# Reading an antibody interface on a DUF2508 protein

A tyrosine on a helix of the target, a DUF2508 domain-containing protein from Eubacteriales, lies against both an arginine and a phenylalanine of the starting antibody Fv.

Target: MFQISKKRIAHTTAYSLLLDDLEQARYDLDLAYNNFENAMDPDLIDCCIYQVNAMQMRYKFLLTKAKQYNEDSYAKNPLELSEP

Starting binder: VH: EVQLQESGPSLVKPSQTLSLTCSVTGDRFGMEIISWIRKFPGNKLEYMGYILDEIAVSYHPSLKSRISITRDTSKNQYYLQLNSVTTEDTATYYCASRTGRVWGAGTTVTVSS VL: DIVLTQSPATLSVTPGDSVSLSCRASQSVEYNLHWYQQKSHESPRLLIKLASESMSGIPSRFSGSGSGTDFTLSINSVETEDFGMYFCQQNSAEGSTFGGGTKLEIK

Modelled complex:
């Protein structure tokens, strides 16, 4: 199992991609909610609720990952990745 | 869809606290990660910090002793507080999404006697 | 602190010229390098993300290249609307930094 890197600069592209995924998750949840608000058929409404729940879980997972980067960046040995 | 607008005073006296508000529309669940950036006279940009949620924040090291970034989820507003300002804090202040895709219009703050 | 050094500080050109703007990082940022345009009295506008990915709605004359420490923003056939400031940004979890900017002005 891969561990999130503790180096200050390592995986900097991975962090930016995670931020993109969080932004996409917000769009996906908003869309799922719009579909729920516009649904009139009871069976379609049920389907939309499952989609909203799935998008909420994905958002929570991605946010937890983003917080791990934040903790790794500030809770570490501050000189571990320093270079002049 | 997401829109940001800064508000606050345009003039602050030295040693006072600068308080700015970023109002967010188009983010129904409060999921936007908001950054504060300022532009000094002379066209230099400084990243001040960002907020992931009410607890997880990140600040520029040089500002850490006097900056606070917070949010009010019920109003979908984000706040910048900068204590003990000097004339060197004169700048245009922006809030922006963490990815840089959306920016507010900016608000110019002059620190002067 | 990752320092981004942009050069030249000012670039004077005639509309129709092709130009390249440089951004050099003090240490590797992989591809996590982004380019912004800021015209007078406007907010910054994201042009290129992750070194080379053009944002939606950005004219094709803008392109980005590079990785690690050396990055280039290219503008093929500059138009009058392109004059203004250009900034590079690295956006790590440890903290974001901006370059000092390149002013693109009319000759």
């Amino acid at each position: 199992m891969f561990q999130i890197s503790k180096k200050r600069i390592a995986h900097t592209t991975a962090y930016s991609l995670l931020l993109d995924d969080l932004e996409q998750a917000r769009y996906d949840l908003d869309l799922a909610y719009n579909n729920f608000e516009n649904a009139m058929d009871p069976d379609l409404i049920d389907c939309c609720i499952y989609q909203v729940n799935a998008m909420q879980m994905r958002y929570k997972f991605l946010l937890t990952k983003a917080k791990q980067y934040n903790e790794d960046s500030y809770a570490k040995n501050p000189l571990e990745l320093s270079e002049p | 869809e997401v829109q940001l607008q800064e508000s606050g005073p345009s003039l602050v006296k030295p040693s006072q606290t600068l308080s700015l508000t970023c109002s967010v529309t188009g983010d129904r669940f409060g999921m936007e990660i908001i950054s504060w950036i300022r532009k000094f006279p002379g066209n230099k940009l400084e990243y001040m910090g960002y907020i992931l949620d009410e607890i997880a924040v990140s600040y520029h090291p040089s500002l850490k002793s006097r900056i606070s970034i917070t949010r009010d989820t019920s109003k979908n507003q984000y706040y910048l507080q900068l204590n003990s300002v000097t004339t060197e804090d004169t700048a245009t202040y922006y809030c922006a999404s963490r990815t840089g895709r959306v920016w507010g219009a900016g608000t110019t703050v002059t620190v002067s006697s | 602190d990752i320092v981004l050094t942009q050069s030249p500080a000012t670039l004077s050109v005639t509309p129709g010229d092709s130009v390249s703007l440089s951004c050099r990082a003090s240490q590797s940022v992989e591809y996590n390098l982004h380019w912004y345009q800021q015209k007078s009295h406007e907010s910054p506008r994201l042009l290129i993300k992750l070194a080379s990915e053009s944002m939606s709605g950005i004219p094709s004359r803008f392109s980005g290249s590079g990785s690690g420490t050396d990055f280039t923003l290219s503008i093929n056939s500059v138009e009058t609307e392109d004059f203004g400031m250009y900034f590079c940004q690295q956006n790590s979890a440890e903290g974001s930094t901006f370059g000092g900017g390149t002013k693109l002005e009319i000759k």

All structures and outcomes here are computed predictions, not experimental measurements. Each design mutates the parent, the best binder so far.

Numbering runs sequentially along each chain. Heavy positions 26–32 lie in CDR-H1, 50–59 in CDR-H2 and 98–101 in CDR-H3; light 28–32 lie in CDR-L1 and 91–94 in CDR-L3.

## Design 1

Is the variant with heavy Gly26→Asn and Leu52→Trp worth pursuing for binding?

Result: No, it is predicted to bind far worse.

In the parent, heavy Gly26 grazes target Arg26, and heavy Leu52 rests against target Ala66, Lys67 and Asn70. Tryptophan may be too bulky there, but the variant cannot be placed reliably.

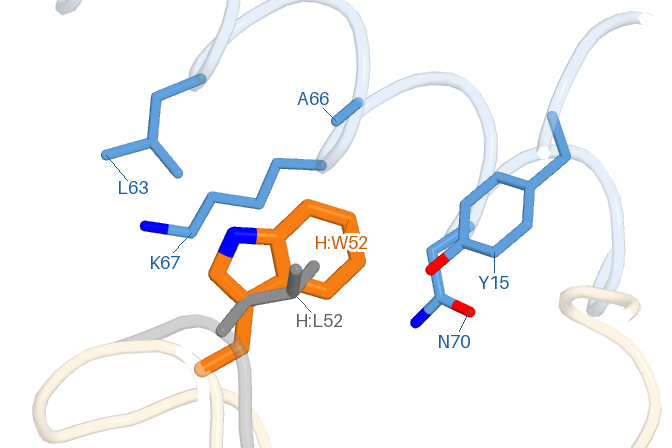
Heavy Leu52→Trp near target Ala66, Lys67 and Asn70, with the old side chain gray, the new one orange and target residues blue. These views use one predicted model apiece and draw its polar contacts as dashes; the text follows the consensus of the predictions, so the two can differ.

## Design 2

With heavy Arg28→Lys and light Asn32→Gly, would the complex be more or less stable?

Result: Less stable, in the prediction.

Heavy Arg28 forms salt bridges with target Asp30 and Glu37, hydrogen-bonds to Asn34 and lies against Tyr33. Lysine keeps the charge but only brushes this helix, perhaps for want of arginine's broad guanidinium group. Glycine also forfeits light Asn32's hydrogen bonds to target Thr12.

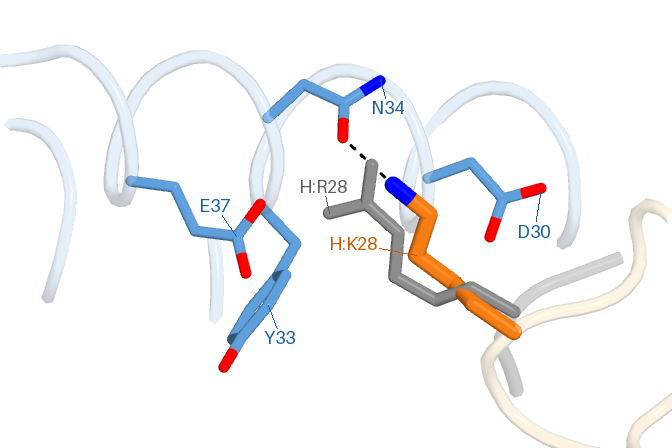
Heavy Arg28→Lys with target Asp30, Tyr33, Asn34 and Glu37.

## Design 3

Are heavy Arg28→Ser and Met31→Tyr positive, negative or null for affinity?

Result: Strongly negative, by prediction.

No dependable pose emerges. Serine cannot supply heavy Arg28's salt bridges, and a rigid tyrosine may fit poorly where flexible heavy Met31 meets target Arg26, Leu29 and Tyr59.

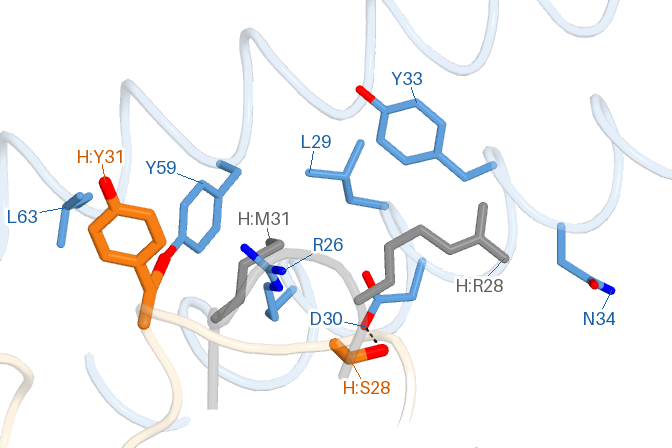
Heavy Met31→Tyr and Arg28→Ser with target Arg26, Leu29, Asp30 and Tyr59.

## Design 4

Is there any binding penalty from heavy Arg28→Leu and Thr99→Arg?

Result: Yes, a large predicted penalty.

Leucine removes the charge facing target Asp30 and Glu37. Heavy Thr99 touches target Leu19 and hydrogen-bonds to Glu23, in a space that arginine may overfill. The variant's own contacts remain uncertain.

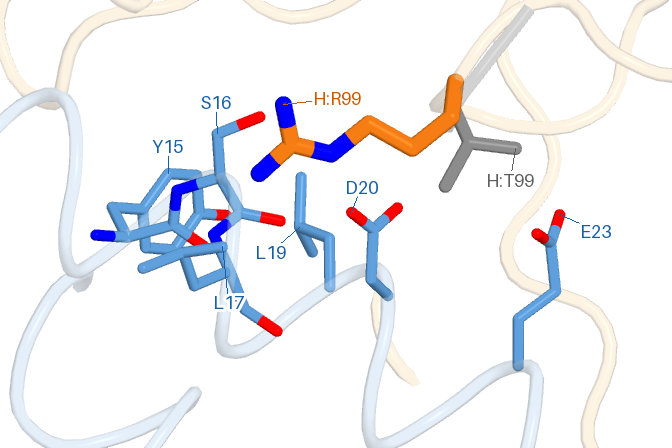
Heavy Thr99→Arg, laid onto the parent's pose, near target Leu19, Asp20 and Glu23.

## Design 5

Do heavy Phe29→Ile, heavy Ser58→Asn and light Ala93→Tyr give a gain of affinity?

Result: No, predicted affinity falls sharply.

Heavy Phe29 covers target Leu29 and Tyr33, heavy Ser58 meets target Tyr74, and light Ala93 nestles against target Tyr15 and Tyr69. Losing one ring or crowding in another could explain the fall, though no trustworthy pose shows which.

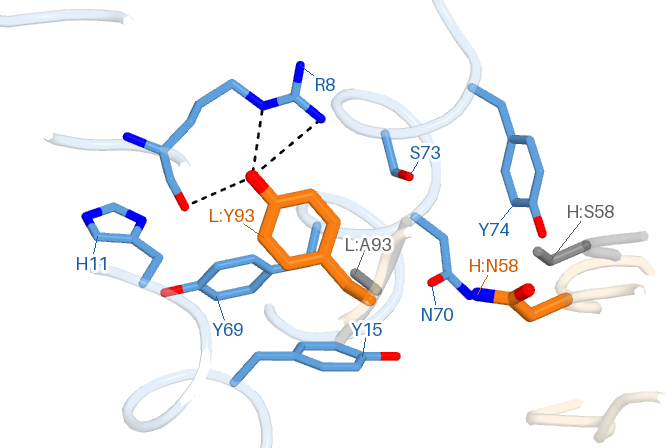
Light Ala93→Tyr and heavy Ser58→Asn with target Tyr15, Tyr69 and Tyr74.

## Design 6

In which direction do heavy Thr99→Ile and light Asn91→His shift affinity?

Result: Steeply downward, the modelling suggests.

Isoleucine is branched like threonine but lacks a hydroxyl to offer target Glu23. Histidine adds bulk where light Asn91 skims target Tyr15 and Leu19. With the docking unresolved, either could be responsible.

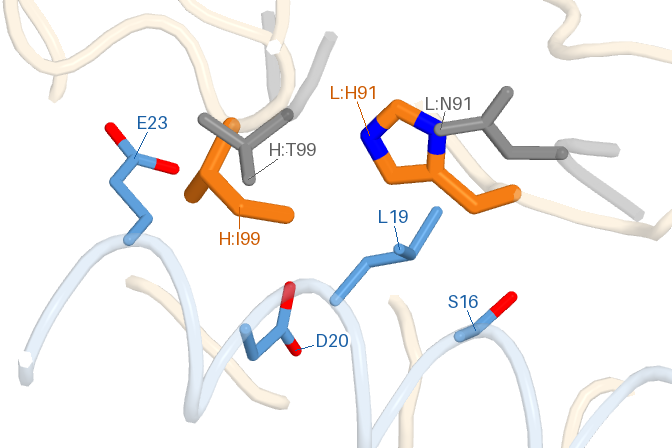
Heavy Thr99→Ile and light Asn91→His near target Leu19 and Glu23.

## Design 7

Is the variant with heavy Asp27→Thr, light Ser28→Asp and light Ser92→Asp worth pursuing?

Result: Yes, it is predicted to bind better, and becomes the parent.

Heavy Asp27 only grazes target Arg26, whereas threonine hydrogen-bonds to target Asp30, which an aspartate would tend to repel. Light Asp92 turns a faint touch into a hydrogen bond with target Thr12. Light position 28 loses its marginal contact with target Ile9. Nearby, heavy Arg28 trades its salt bridge with target Asp30 for a backbone hydrogen bond. The mutations' separate shares are unknown.

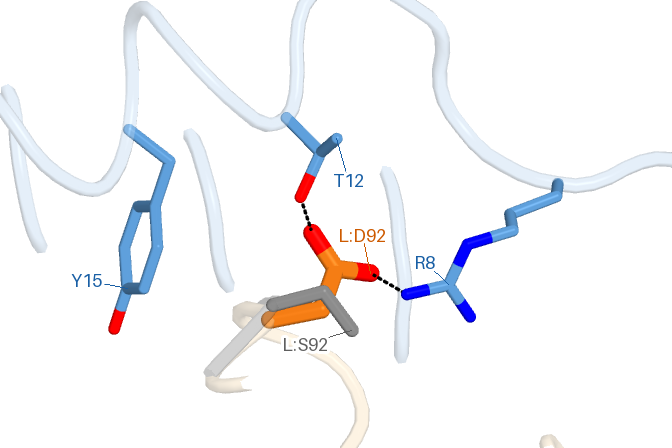
Light Ser92→Asp with target Arg8, Thr12 and Tyr15.

## Design 8

Would heavy Phe29→Ile and Gly30→Glu make the complex more or less stable?

Result: Much less stable, as modelled.

Isoleucine keeps none of the ring's steady contacts with target Leu29, Asp30 and Tyr33, so hydrophobicity alone seems insufficient. Heavy position 30 goes from skimming target Arg26 to skimming Tyr59. The binder shifts, and heavy Arg28 loses its hydrogen bonds to target Asp30 and Asn34.

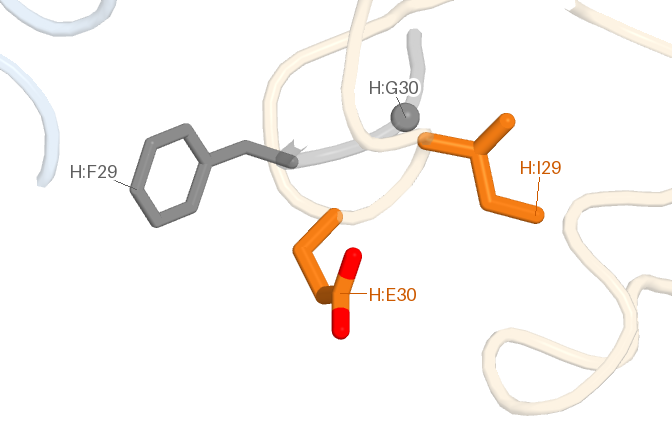
Heavy Phe29→Ile and Gly30→Glu, with the parent laid onto the new pose and no target residue close enough to draw.

## Design 9

Are heavy Phe29→Ala, light Glu30→Val and light Asn91→Pro positive, negative or null for affinity?

Result: Most likely strongly negative, the prediction says.

Alanine leaves the patch around target Tyr33 without a steady contact. Light Glu30 hydrogen-bonds to the backbone of target His11, Thr12 and Thr13; nonpolar valine simply leans on target Ile9. Proline, like the asparagine before it, hardly reaches the target.

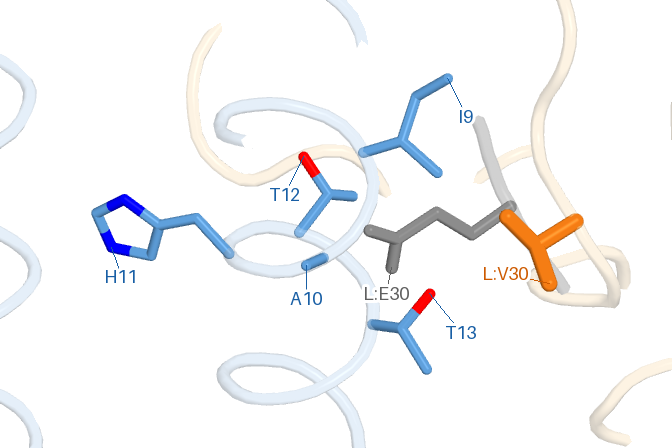
Light Glu30→Val with target Ile9, His11, Thr12 and Thr13.

## Design 10

Do heavy Met31→Gln and Thr99→Phe carry a binding penalty?

Result: Yes, a severe one is predicted.

Heavy position 31 exchanges packing against target Arg26 for a backbone hydrogen bond to Tyr59. Phenylalanine leaves target Leu19 for Ser16 and Asp20, and hydrogen-bonds to Glu23 only through its backbone. Its bulk may cause the accompanying shift in pose, which loosens light Glu30's hold on target Thr12 and Thr13.

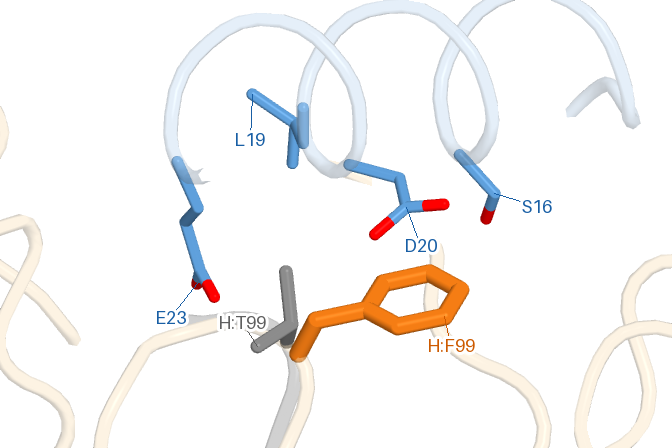
Heavy Thr99→Phe with target Ser16, Leu19, Asp20 and Glu23.

## Design 11

Are heavy Tyr50→Met and light Asp92→Glu a gain-of-affinity pair?

Result: Yes, predicted affinity improves, and this design becomes the parent.

Heavy Tyr50's hydrogen bond to target Asn70 gives way to methionine packing against Tyr74, which heavy Ala56 now also meets. Glutamate, one carbon longer than aspartate, trades the hydrogen bond to target Thr12 for a salt bridge with Arg8. Either exchange could account for the gain.

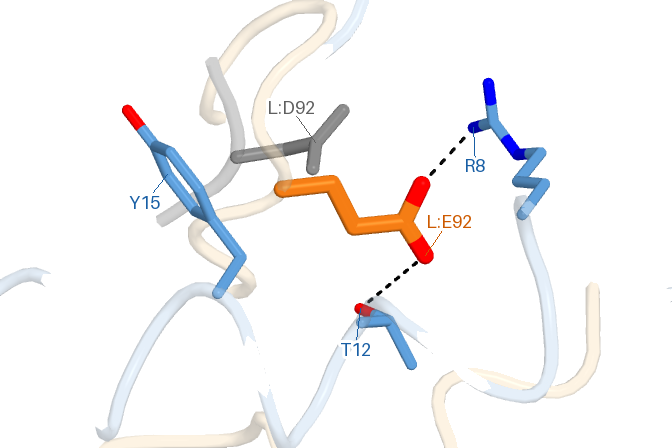
Light Asp92→Glu with target Arg8, Thr12 and Tyr15.

## Design 12

Which way do heavy Leu52→Thr, heavy Arg98→Leu and light Glu92→Lys move affinity?

Result: Far downward, by prediction.

No convincing complex appears. Lysine would put a positive charge beside target Arg8, where glutamate forms a salt bridge. The shorter heavy-chain replacements may also weaken Leu52's packing against target Leu63, Ala66 and Lys67, and Arg98's against target Leu19.

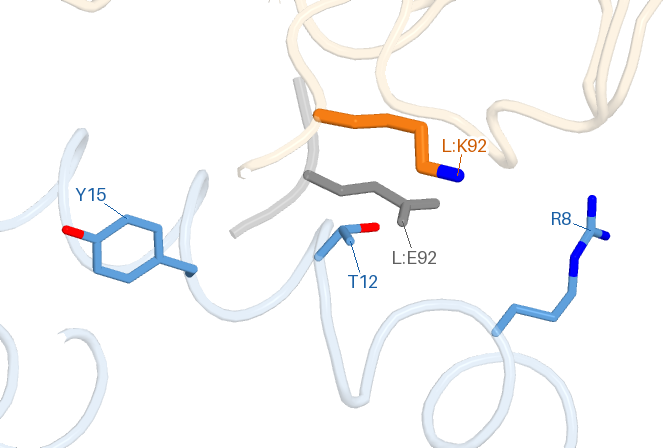
Light Glu92→Lys near target Arg8, Thr12 and Tyr15.

## Design 13

Is the variant with heavy Phe29→Asn and Ser58→Leu worth pursuing?

Result: No, its expected binding is far weaker.

Leucine firms up serine's faint contact with target Tyr74, but small, polar asparagine abandons the ring's site on target Leu29, Asp30 and Tyr33. The binder moves, and heavy Thr27 loses its hydrogen bond to target Asp30.

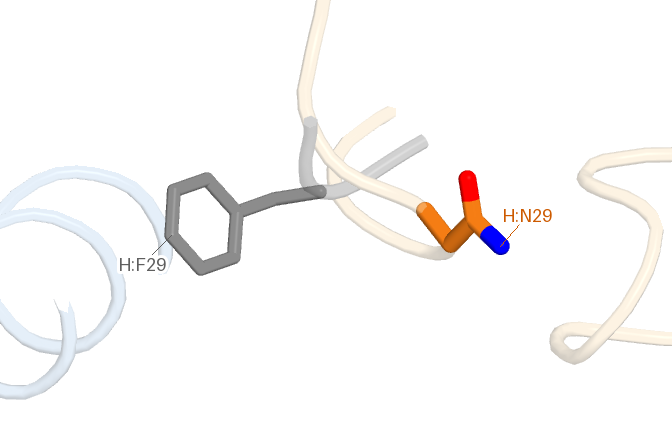
Heavy Phe29→Asn, with the parent laid onto the new pose and no target residue near enough to show.

## Design 14

With heavy Thr27→Glu, Phe29→Asn and Gly30→Val, is the complex more or less stable?

Result: It is computed to be less stable.

The binder docks differently. Glutamate gives up the hydrogen bond to target Asp30 and sits near Glu37, probably repelling it. Asparagine merely brushes target Arg26, to which valine makes a backbone hydrogen bond that glycine lacks. The contacts do not explain why this loss is smaller than in design 13.

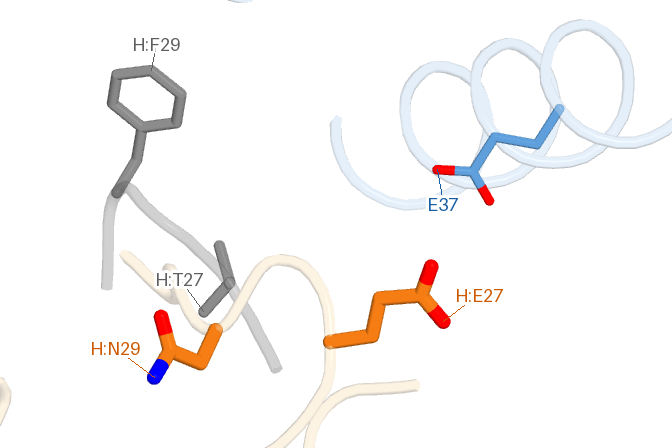
Heavy Phe29→Asn and Thr27→Glu with target Glu37, the parent laid onto the new pose.

## Design 15

Are heavy Thr27→Arg and Arg98→Ile positive, negative or null for affinity?

Result: Strongly negative, as predicted.

Arginine might suit target Asp30 in charge, but it is far larger than the threonine bonded there. Isoleucine shortens the side chain resting on target Leu19. Without a credible pose, the cause stays open.

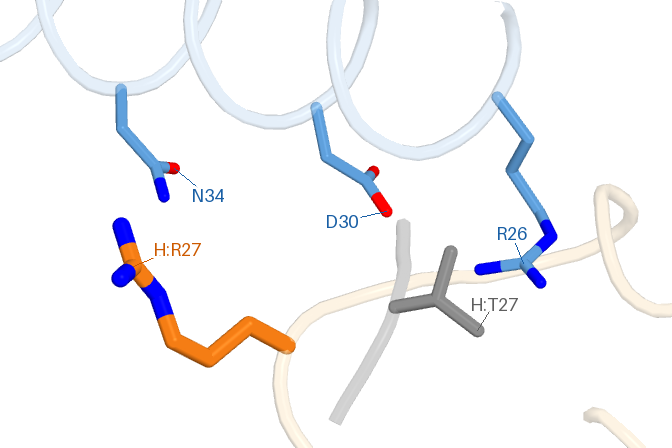
Heavy Thr27→Arg, laid onto the parent's pose, near target Arg26, Asp30 and Asn34.

## What the target wants

Design 11 is the best overall, carrying heavy Thr27 and Met50 with light Asp28 and Glu92. It is predicted to bind far better than the start, with moderate confidence in its interface.

Final binder: VH: EVQLQESGPSLVKPSQTLSLTCSVTGTRFGMEIISWIRKFPGNKLEYMGMILDEIAVSYHPSLKSRISITRDTSKNQYYLQLNSVTTEDTATYYCASRTGRVWGAGTTVTVSS VL: DIVLTQSPATLSVTPGDSVSLSCRASQDVEYNLHWYQQKSHESPRLLIKLASESMSGIPSRFSGSGSGTDFTLSINSVETEDFGMYFCQQNEAEGSTFGGGTKLEIK

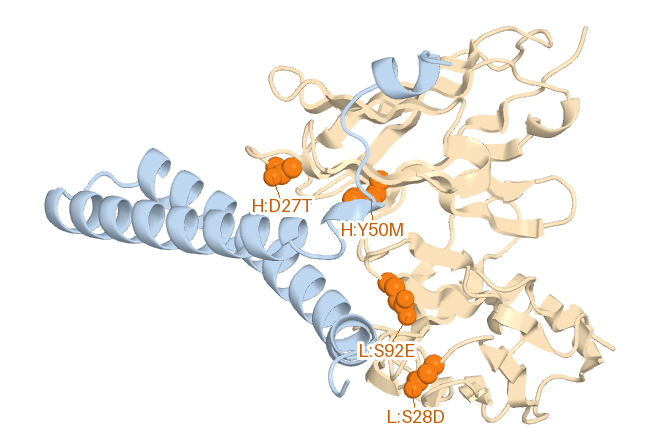
The final complex, with the target pale blue, the binder pale orange and side chains that differ from the start as orange spheres.

Every design combines mutations, so individual preferences are inferred. Along the target helix from Leu29 to Glu37, the predictions favor heavy Thr27 for hydrogen bonding, Arg28 for charge pairing and Phe29 for aromatic packing. Around target Leu19 and Glu23, they favor heavy Arg98's long side chain and a small, polar Thr99. Flexible, nonpolar heavy Met50 and Leu52 suit the stretch from target Leu63 to Tyr74.

On the light chain, they favor hydrogen-bonding Glu30 and Asn32 near target Thr12 and Thr13, and acidic Glu92 facing target Arg8. Salt bridges from heavy Glu32, Asp53 and Arg101 and light Lys49 persist but go untested.

The predictions argue against replacing heavy Arg28 or Phe29, enlarging heavy Thr99, and placing like charges opposite target Arg8 or the acidic Asp30 and Glu37.